# Fitting a minibinder to the strands of a NUDIX protein

The target is a NUDIX domain-containing protein from Sporomusaceae, or possibly one domain of that protein. Its binding site consists mainly of strands, bordered by loops and helices.

Target sequence: MQQRVAALIVKKGKVLIARRSEGRTQAGLWEFPWGTCNQDEAPEACLERNFVDVMGLNVSIGGRFALRSYGDLRLLAYWAQWQEGNFSLSGHDELAWAGPEELSSYEFMPMDVFLVEKLIRQGMGGTASDSKAIGG

Starting binder, 79 residues: NNYKFKSKKEREKIEEILDEIVEIYKNTPPEDKADAIDEFLETFSDRELFLVDKMVASDKSGLSPEKRKLLEKAIHEKQ

Predicted structure:
């Protein structure tokens, strides 16, 4: 089982999405930031390594929003409260902060669609203000 | 490295979760199994999900070979 994690980065009731750059597969499609977990890596360690250590994001990781399986792949999405600082934009040519009702106007990567549908259905809530330690 | 339960009660809870996964898998129509299992998995804490994965992956967990194989199908191979 391979696990991948997504960060639903929240700022003022909006979530961060990014458009894939020219030269990549499916260029022009939008996605949340994703990272891949190492074998046997705990979700908390995976999130920290990918988003904080590798991407340099200044976020506070919250609770898990969603889980979905695709064959041998498990996709896990977590809330993340944006603090401040700059993002790494490697591989993306545009960022947007989108509210739930704005998400349907973007064309997403297939793997992100379940997150978009759930966000539209449930809204953002105050989940970022409820940031708690992950796992343990 | 191996996993460790915090208590006997925690282990028993994980064993009950595994039994429920088996029941969902057996009793759900083939076209709905993946969604039903994912809905159940989504209710777990990250620790519970980790322990479930470790018990299913380990040949030292006390699961029968048949039960381990069924759980692997339910958790890792569904579409």
């Amino acid at each position: 089982m391979q696990q991948r994690v997504a960060a639903l980065i929240v700022k003022k009731g909006k979530v961060l999405i990014a458009r894939r750059s020219e030269g990549r597969t499916q260029a022009g499609l939008w996605e949340f930031p994703w990272g891949t977990c190492n074998q046997d890596e705990a979700p908390e360690a995976c999130l920290e390594r990918n988003f904080v250590d590798v991407m340099g994001l200044n976020v506070s990781i919250g609770g898990r929003f969603a889980l979905r399986s695709y064959g041998d792949l498990r996709l896990l999405a977590y809330w993340a409260q944006w603090q401040e600082g700059n993002f790494s934009l490697s591989g993306h040519d545009e960022l947007a902060w989108a509210g739930p009702e704005e998400l349907s106007s973007y064309e997403f990567m297939p793997m992100d669609v379940f997150l978009v549908e759930k966000l539209i259905r449930q809204g953002m809530g105050g989940t970022a203000s409820d940031s708690k330690a992950i796992g343990g | 490295n191996n996993y460790k339960f915090k208590s006997k009660k925690e282990r028993e809870k994980i064993e009950e979760i595994l039994d429920e996964i088996v029941e969902i898998y057996k009793n759900t129509p083939p076209e709905d199994k993946a969604d039903a299992i994912d809905e159940f998995l989504e209710t777990f804490s990250d620790r519970e999900l980790f322990l479930v994965d470790k018990m299913v992956a380990s040949d030292k967990s006390g699961l029968s070979p048949e039960k381990r194989k069924l759980l692997e199908k339910a958790i890792h191979e569904k579409q």

Helix 2 of the binder lays D38, L41 and E42 along target residues A66 to S69, where all three touch the nonpolar side chain of L67. Salt bridges join binder E42, D46, D53 and K54 to target K118, R64, R74 and D40, respectively. In the binder's C-terminal tail, H76 rests on target M1.

All structures and binding effects described here are computed rather than measured. Each candidate is made from, and compared with, the best design so far, called the reference. Initially this is the starting binder.

## Helix 3 and the tail

D53Q/I75L/Q79N leaves a binder that is predicted to be far weaker. In the reference, binder D53 pairs with target R74, I75 grazes target M1, S69 and R74, and Q79 has no lasting contact. The candidate cannot be placed reliably on the target, so its new contacts are unknown. Glutamine lacks the charge for the salt bridge, a possible cost that cannot be separated from the other edits.

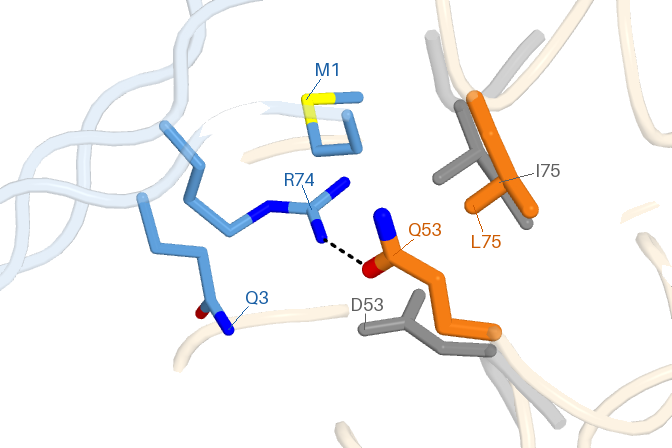
Binder edits D53Q and I75L are shown near target M1, Q3 and R74, with old side chains gray, new ones orange and target residues blue. Only one of the repeated predictions is pictured each time, with dashes for its possible hydrogen bonds; the text follows the consensus of the predictions, so the two can differ.

The predicted effect of Q79R on binding, judged against the reference, is a reduction. The edit puts a long, positively charged side chain at the binder's terminus, where glutamine has no steady partner. No dependable arrangement of the complex emerges, and the contacts do not explain the loss.

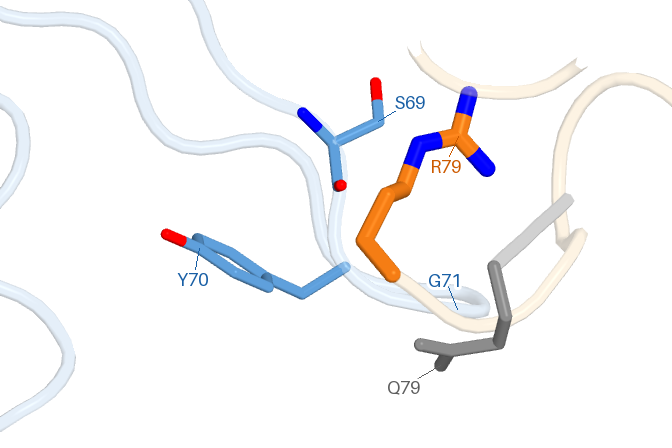
Binder edit Q79R is shown with target S69, Y70 and G71.

## Helix 2 and the target strand

For E42Y/L49W/K78N, the computed call is much worse. Binder E42 ordinarily lies against target A66 and L67, hydrogen-bonds to the L67 backbone and pairs with K118, whereas binder L49 and K78 only brush the target. Losing the glutamate or adding bulky rings could each be disruptive, but the candidate's position is too uncertain to tell. The reference is unchanged.

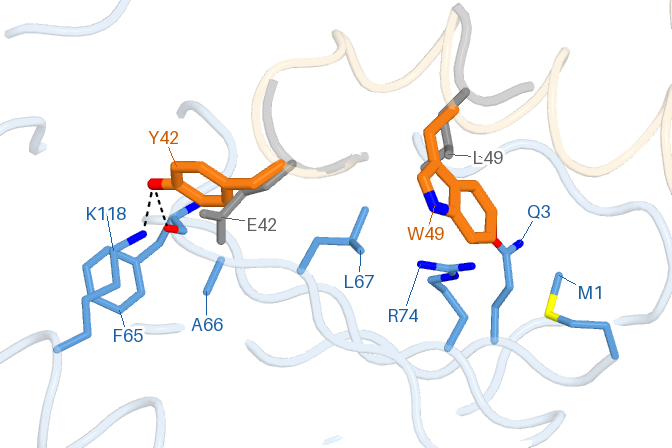
Binder edits E42Y and L49W appear with target residues including A66, L67, R74 and K118.

With E42D/D46I/H76M, binding is expected to fall far below the reference. Aspartate keeps the charge of binder E42 but shortens its reach. Isoleucine cannot reproduce the salt bridge from binder D46 to target R64 or its hydrogen bond to target Y78, and methionine replaces the ring resting on target M1. No reliable complex is available, and any of these edits may contribute.

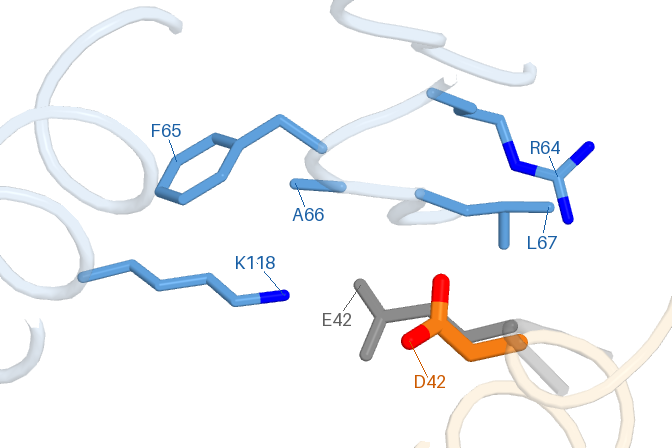
Binder edit E42D is overlaid on the reference pose near target R64, A66, L67 and K118.

E42Y alone gives a much weaker binder in the prediction. Although its new contacts are unresolved, this candidate isolates the position. Glutamate offers methylene groups for packing and a carboxylate suited to both a backbone NH and target K118. Tyrosine is neutral and bulky, and probably cannot fill this combined role.

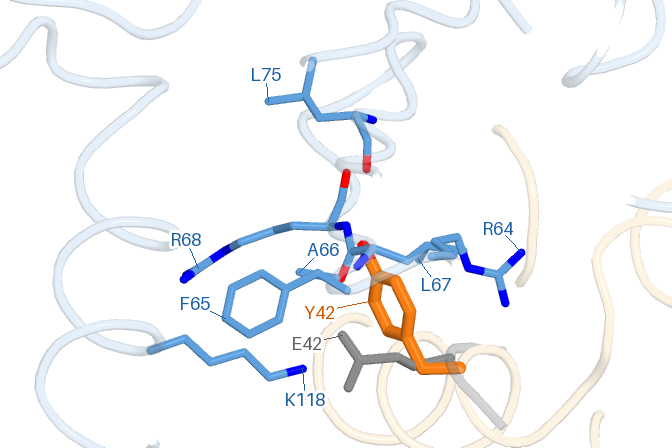
Binder edit E42Y is overlaid on the reference pose near target A66, L67, R68 and K118.

## The loop after helix 2 and the tail

The modelled effect of F44E/D53S is a large reduction in binding. Binder F44 hydrogen-bonds to target R64 through its backbone, which glutamate could also do in principle, although replacing an aromatic ring with a charge may disturb local packing. Serine gives up the salt bridge to target R74. Without a trustworthy placement, neither explanation can be preferred.

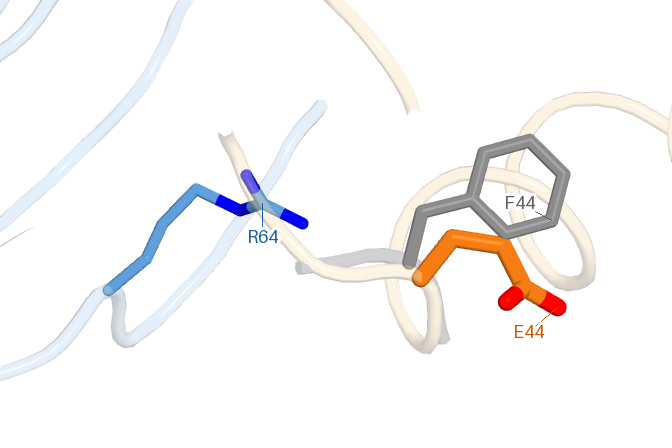
Binder edit F44E is superimposed on the reference pose beside target R64.

For H76K, the predicted call is far worse. Binder H76 packs against target M1, while the lysine variant has no well-defined position on the target. A flexible, charged chain is plausibly a poor substitute for a compact ring next to methionine.

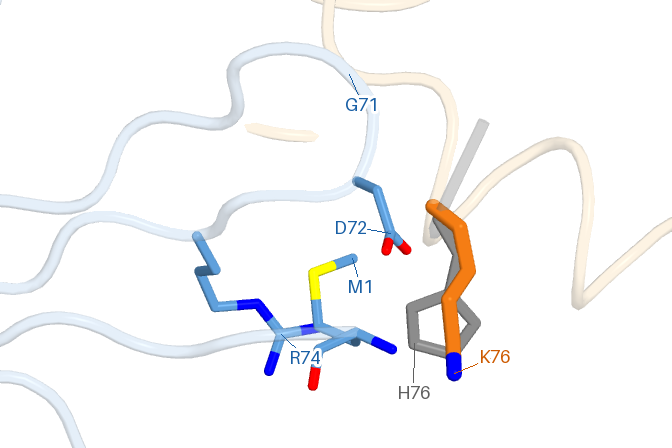
Binder edit H76K is superimposed on the reference pose with target M1, G71, D72 and R74.

Once L41K/S45D is introduced, binding is expected to decrease sharply. Binder L41 makes a hydrophobic contact with target L67, and binder S45 just reaches target R64. Lysine would bring a charge into that leucine pair, a likely penalty, but the edits are not separated and the new geometry is uncertain.

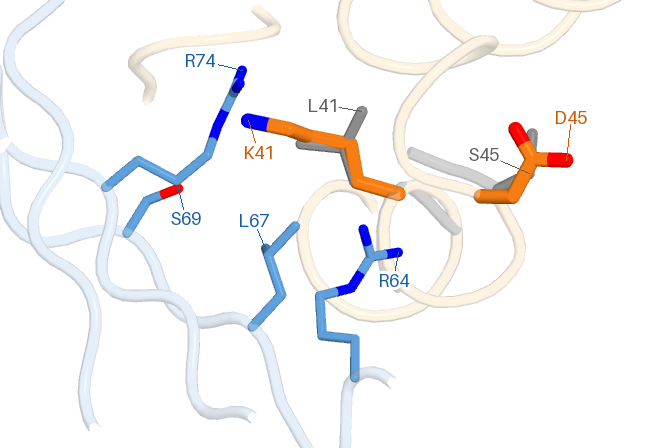
Binder edits L41K and S45D are overlaid on the reference pose near target R64, L67, S69 and R74.

K78A/Q79R leaves the binder with far weaker predicted binding. Binder K78 only skims target G71, and Q79 has no stable contact to lose. The candidate yields no reliable complex, so the contacts cannot account for the drop. The starting binder remains the reference.

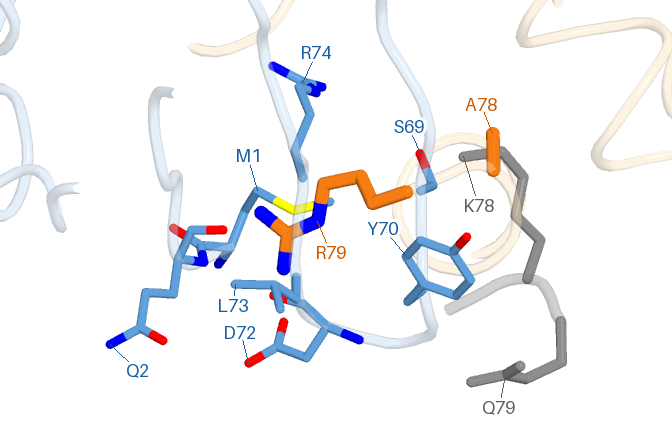
Binder edits K78A and Q79R are overlaid on the reference pose near target M1, S69, Y70 and D72.

The computed effect of S7D/Q79R, judged against the reference, is an improvement. Unlike glutamine, binder R79 lies against target R68 and Y70 and hydrogen-bonds to the S69 backbone. Arginine's long chain and flat end suit such packing, apparently enough to offset the like charge of R68. Binder H76 also gains packing and a hydrogen bond with target D72, while binder E42 loses its contact with target A66.

Because Q79R alone is unfavorable, S7D makes the difference in this pairing, yet neither serine nor aspartate at binder position 7 steadily touches the target. An indirect effect on the binder's shape or charge is possible. Both edits are carried into the new reference.

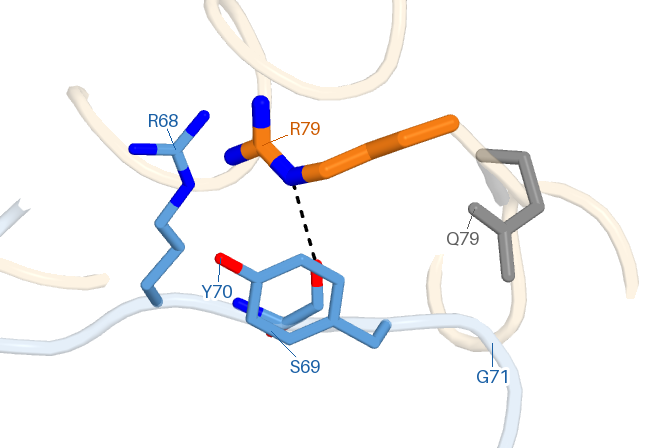
Binder edit Q79R is shown with target R68, S69, Y70 and G71.

## The surface around target L67 and R64

For L49D/K78S, the modelled call is much worse. Binder L49 now packs against target L67, while K78 still only grazes target G71. Aspartate is costly to strip of water beside a leucine, which may explain the loss, although the candidate's contacts are unresolved and K78S may contribute.

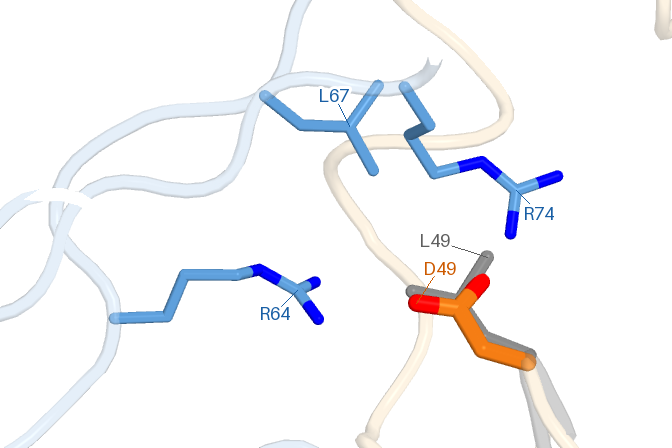
Binder edit L49D is overlaid on the reference pose near target R64, L67 and R74.

With E42N/D46W, binding is expected to drop far below the reference. The edits remove the carboxylates that pair with target K118 and R64, and tryptophan needs much more room than aspartate occupies against target P43 and Y78. Lost charge pairing and crowding are reasonable inferences, with no dependable structure to confirm them.

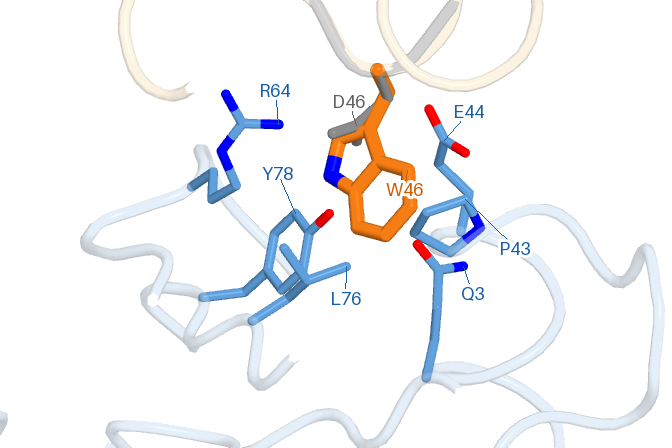
Binder edit D46W is superimposed on the reference pose near target P43, R64, L76 and Y78.

D38W/E42F produces a binder predicted to be much weaker. Binder D38 fits along target L67, R68 and S69, hydrogen-bonding to both the side chain and backbone of S69, and binder E42 pairs with target K118. Aromatic rings cannot replace these carboxylates as hydrogen-bond acceptors, which may be why the candidate has no clear placement. The reference remains the S7D/Q79R design.

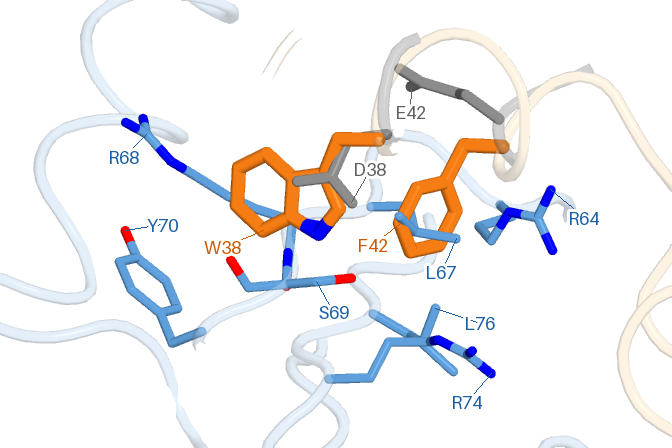
Binder edits D38W and E42F are overlaid on the reference pose near target R64, L67, R68 and S69.

## The edge around target G71 and R74

The predicted effect of I75L on binding is an improvement. Leucine, like isoleucine, only brushes target M1, G71 and R74. The changes lie elsewhere: binder L49 gains packing with target L76 and binder K54 with target D40, while binder H76 loses its hydrogen bond to target D72. Moving the side-chain branch away from the backbone generally suits a helix and may let helix 4 and its neighbors settle differently. I75L joins the reference.

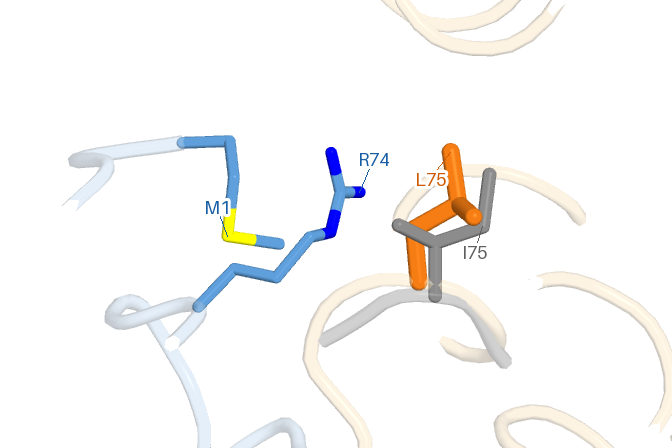
Binder edit I75L appears beside target M1 and R74.

For F44I/D53T/E77P, the computed call is better. Binder I44 keeps the backbone hydrogen bond to target R64, and T53 exchanges the salt bridge with target R74 for a hydrogen bond. Where binder E77 scarcely reaches target G71, P77 makes a backbone-to-backbone hydrogen bond with it and rests against target S69.

Binder L41 also gains a backbone hydrogen bond to target R64, and binder L49 gains packing with target L67. Proline's restricted backbone may hold the tail in a useful shape, but no candidate isolates any of these edits. All three are carried forward.

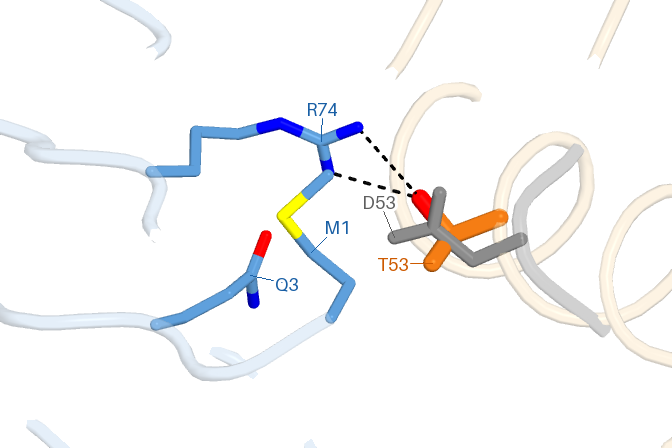
Binder edit D53T is shown with target M1, Q3 and R74.

## Along the target strand from A66 to Y70

Once L41Y is introduced, binding is expected to decrease greatly. Binder Y41 retains leucine's packing with target L67 and its backbone hydrogen bond to target R64. However, binder E42 loses its packing with target A66 and L67, and binder L49 loses its own with L67. The larger ring seems to displace its neighbors, and a new contact between binder F50 and target P43 does not compensate. Leucine stays.

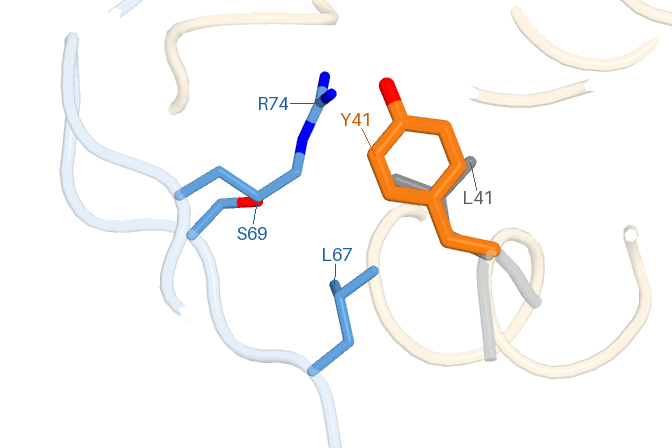
Binder edit L41Y appears with target L67, S69 and R74.

R79L leaves a binder predicted to be far weaker. The edit removes a like charge near target R68, but leucine makes no lasting contact, forfeiting the packing with target R68 and Y70 and the hydrogen bond to the S69 backbone. In this background, arginine's reach and polar tip appear to outweigh the repulsion, and it is retained.

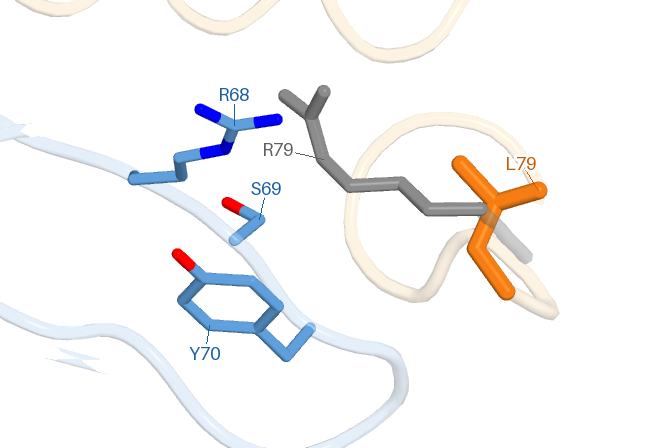
Binder edit R79L is shown beside target R68, S69 and Y70.

The modelled effect of E42V/I44L is a reduction in binding. Binder V42 still packs against target A66 and L67, and both it and L44 make backbone hydrogen bonds to target R64. Valine loses the salt bridge to target K118 and the hydrogen bond to the L67 backbone. This is the likelier cause, though I44L may share in it. Neither edit is kept.

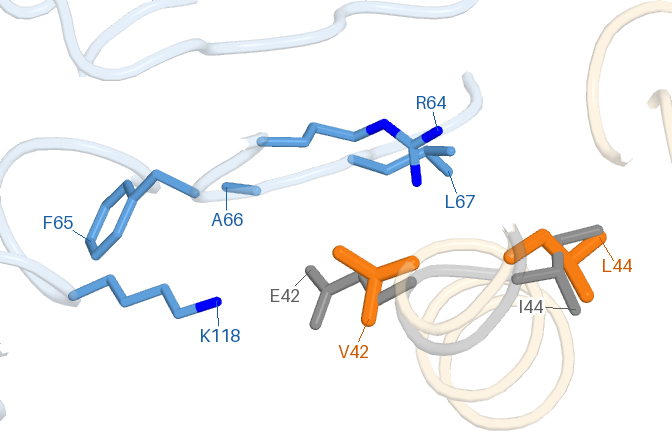
Binder edits E42V and I44L appear with target R64, F65, A66, L67 and K118.

## The whole interface

The best design carries S7D/F44I/D53T/I75L/E77P/Q79R. It is predicted to bind far better than the starting binder, and its interface is modelled with confidence.

Final sequence: NNYKFKDKKEREKIEEILDEIVEIYKNTPPEDKADAIDEFLETISDRELFLVTKMVASDKSGLSPEKRKLLEKALHPKR

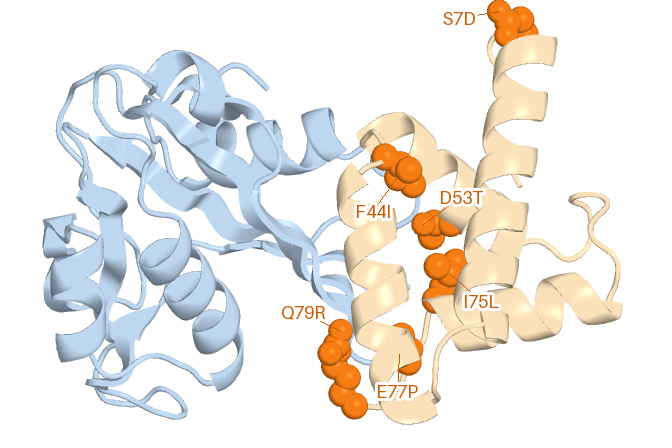
The final complex shows the target in pale blue and the binder in pale orange, with side chains that differ from the start as orange spheres.

The predictions favor a modest hydrophobic center, with binder L41 and L49 against target L67, surrounded by carboxylates: binder D38 for target S69, E42 for target K118 and the L67 backbone, and D46 for target R64 and Y78. Binder K54 complements target D40, and a neutral threonine at position 53 can serve target R74. Binder position 44 contacts the target through its backbone.

Toward the binder's C-terminus, they favor leucine at 75, histidine at 76 against target M1, and arginine at 79 along target R68 to Y70, the last only in designs that also carry D7. Proline at 77 fits beside target S69 and G71, though its separate contribution is unknown.

The clearest edits to avoid are tyrosine at binder position 41 or 42, lysine at 76 and leucine at 79. Less directly, the combined edits argue against placing charge beside target L67 or replacing the binder's acids at 38, 42 and 46 with neutral side chains.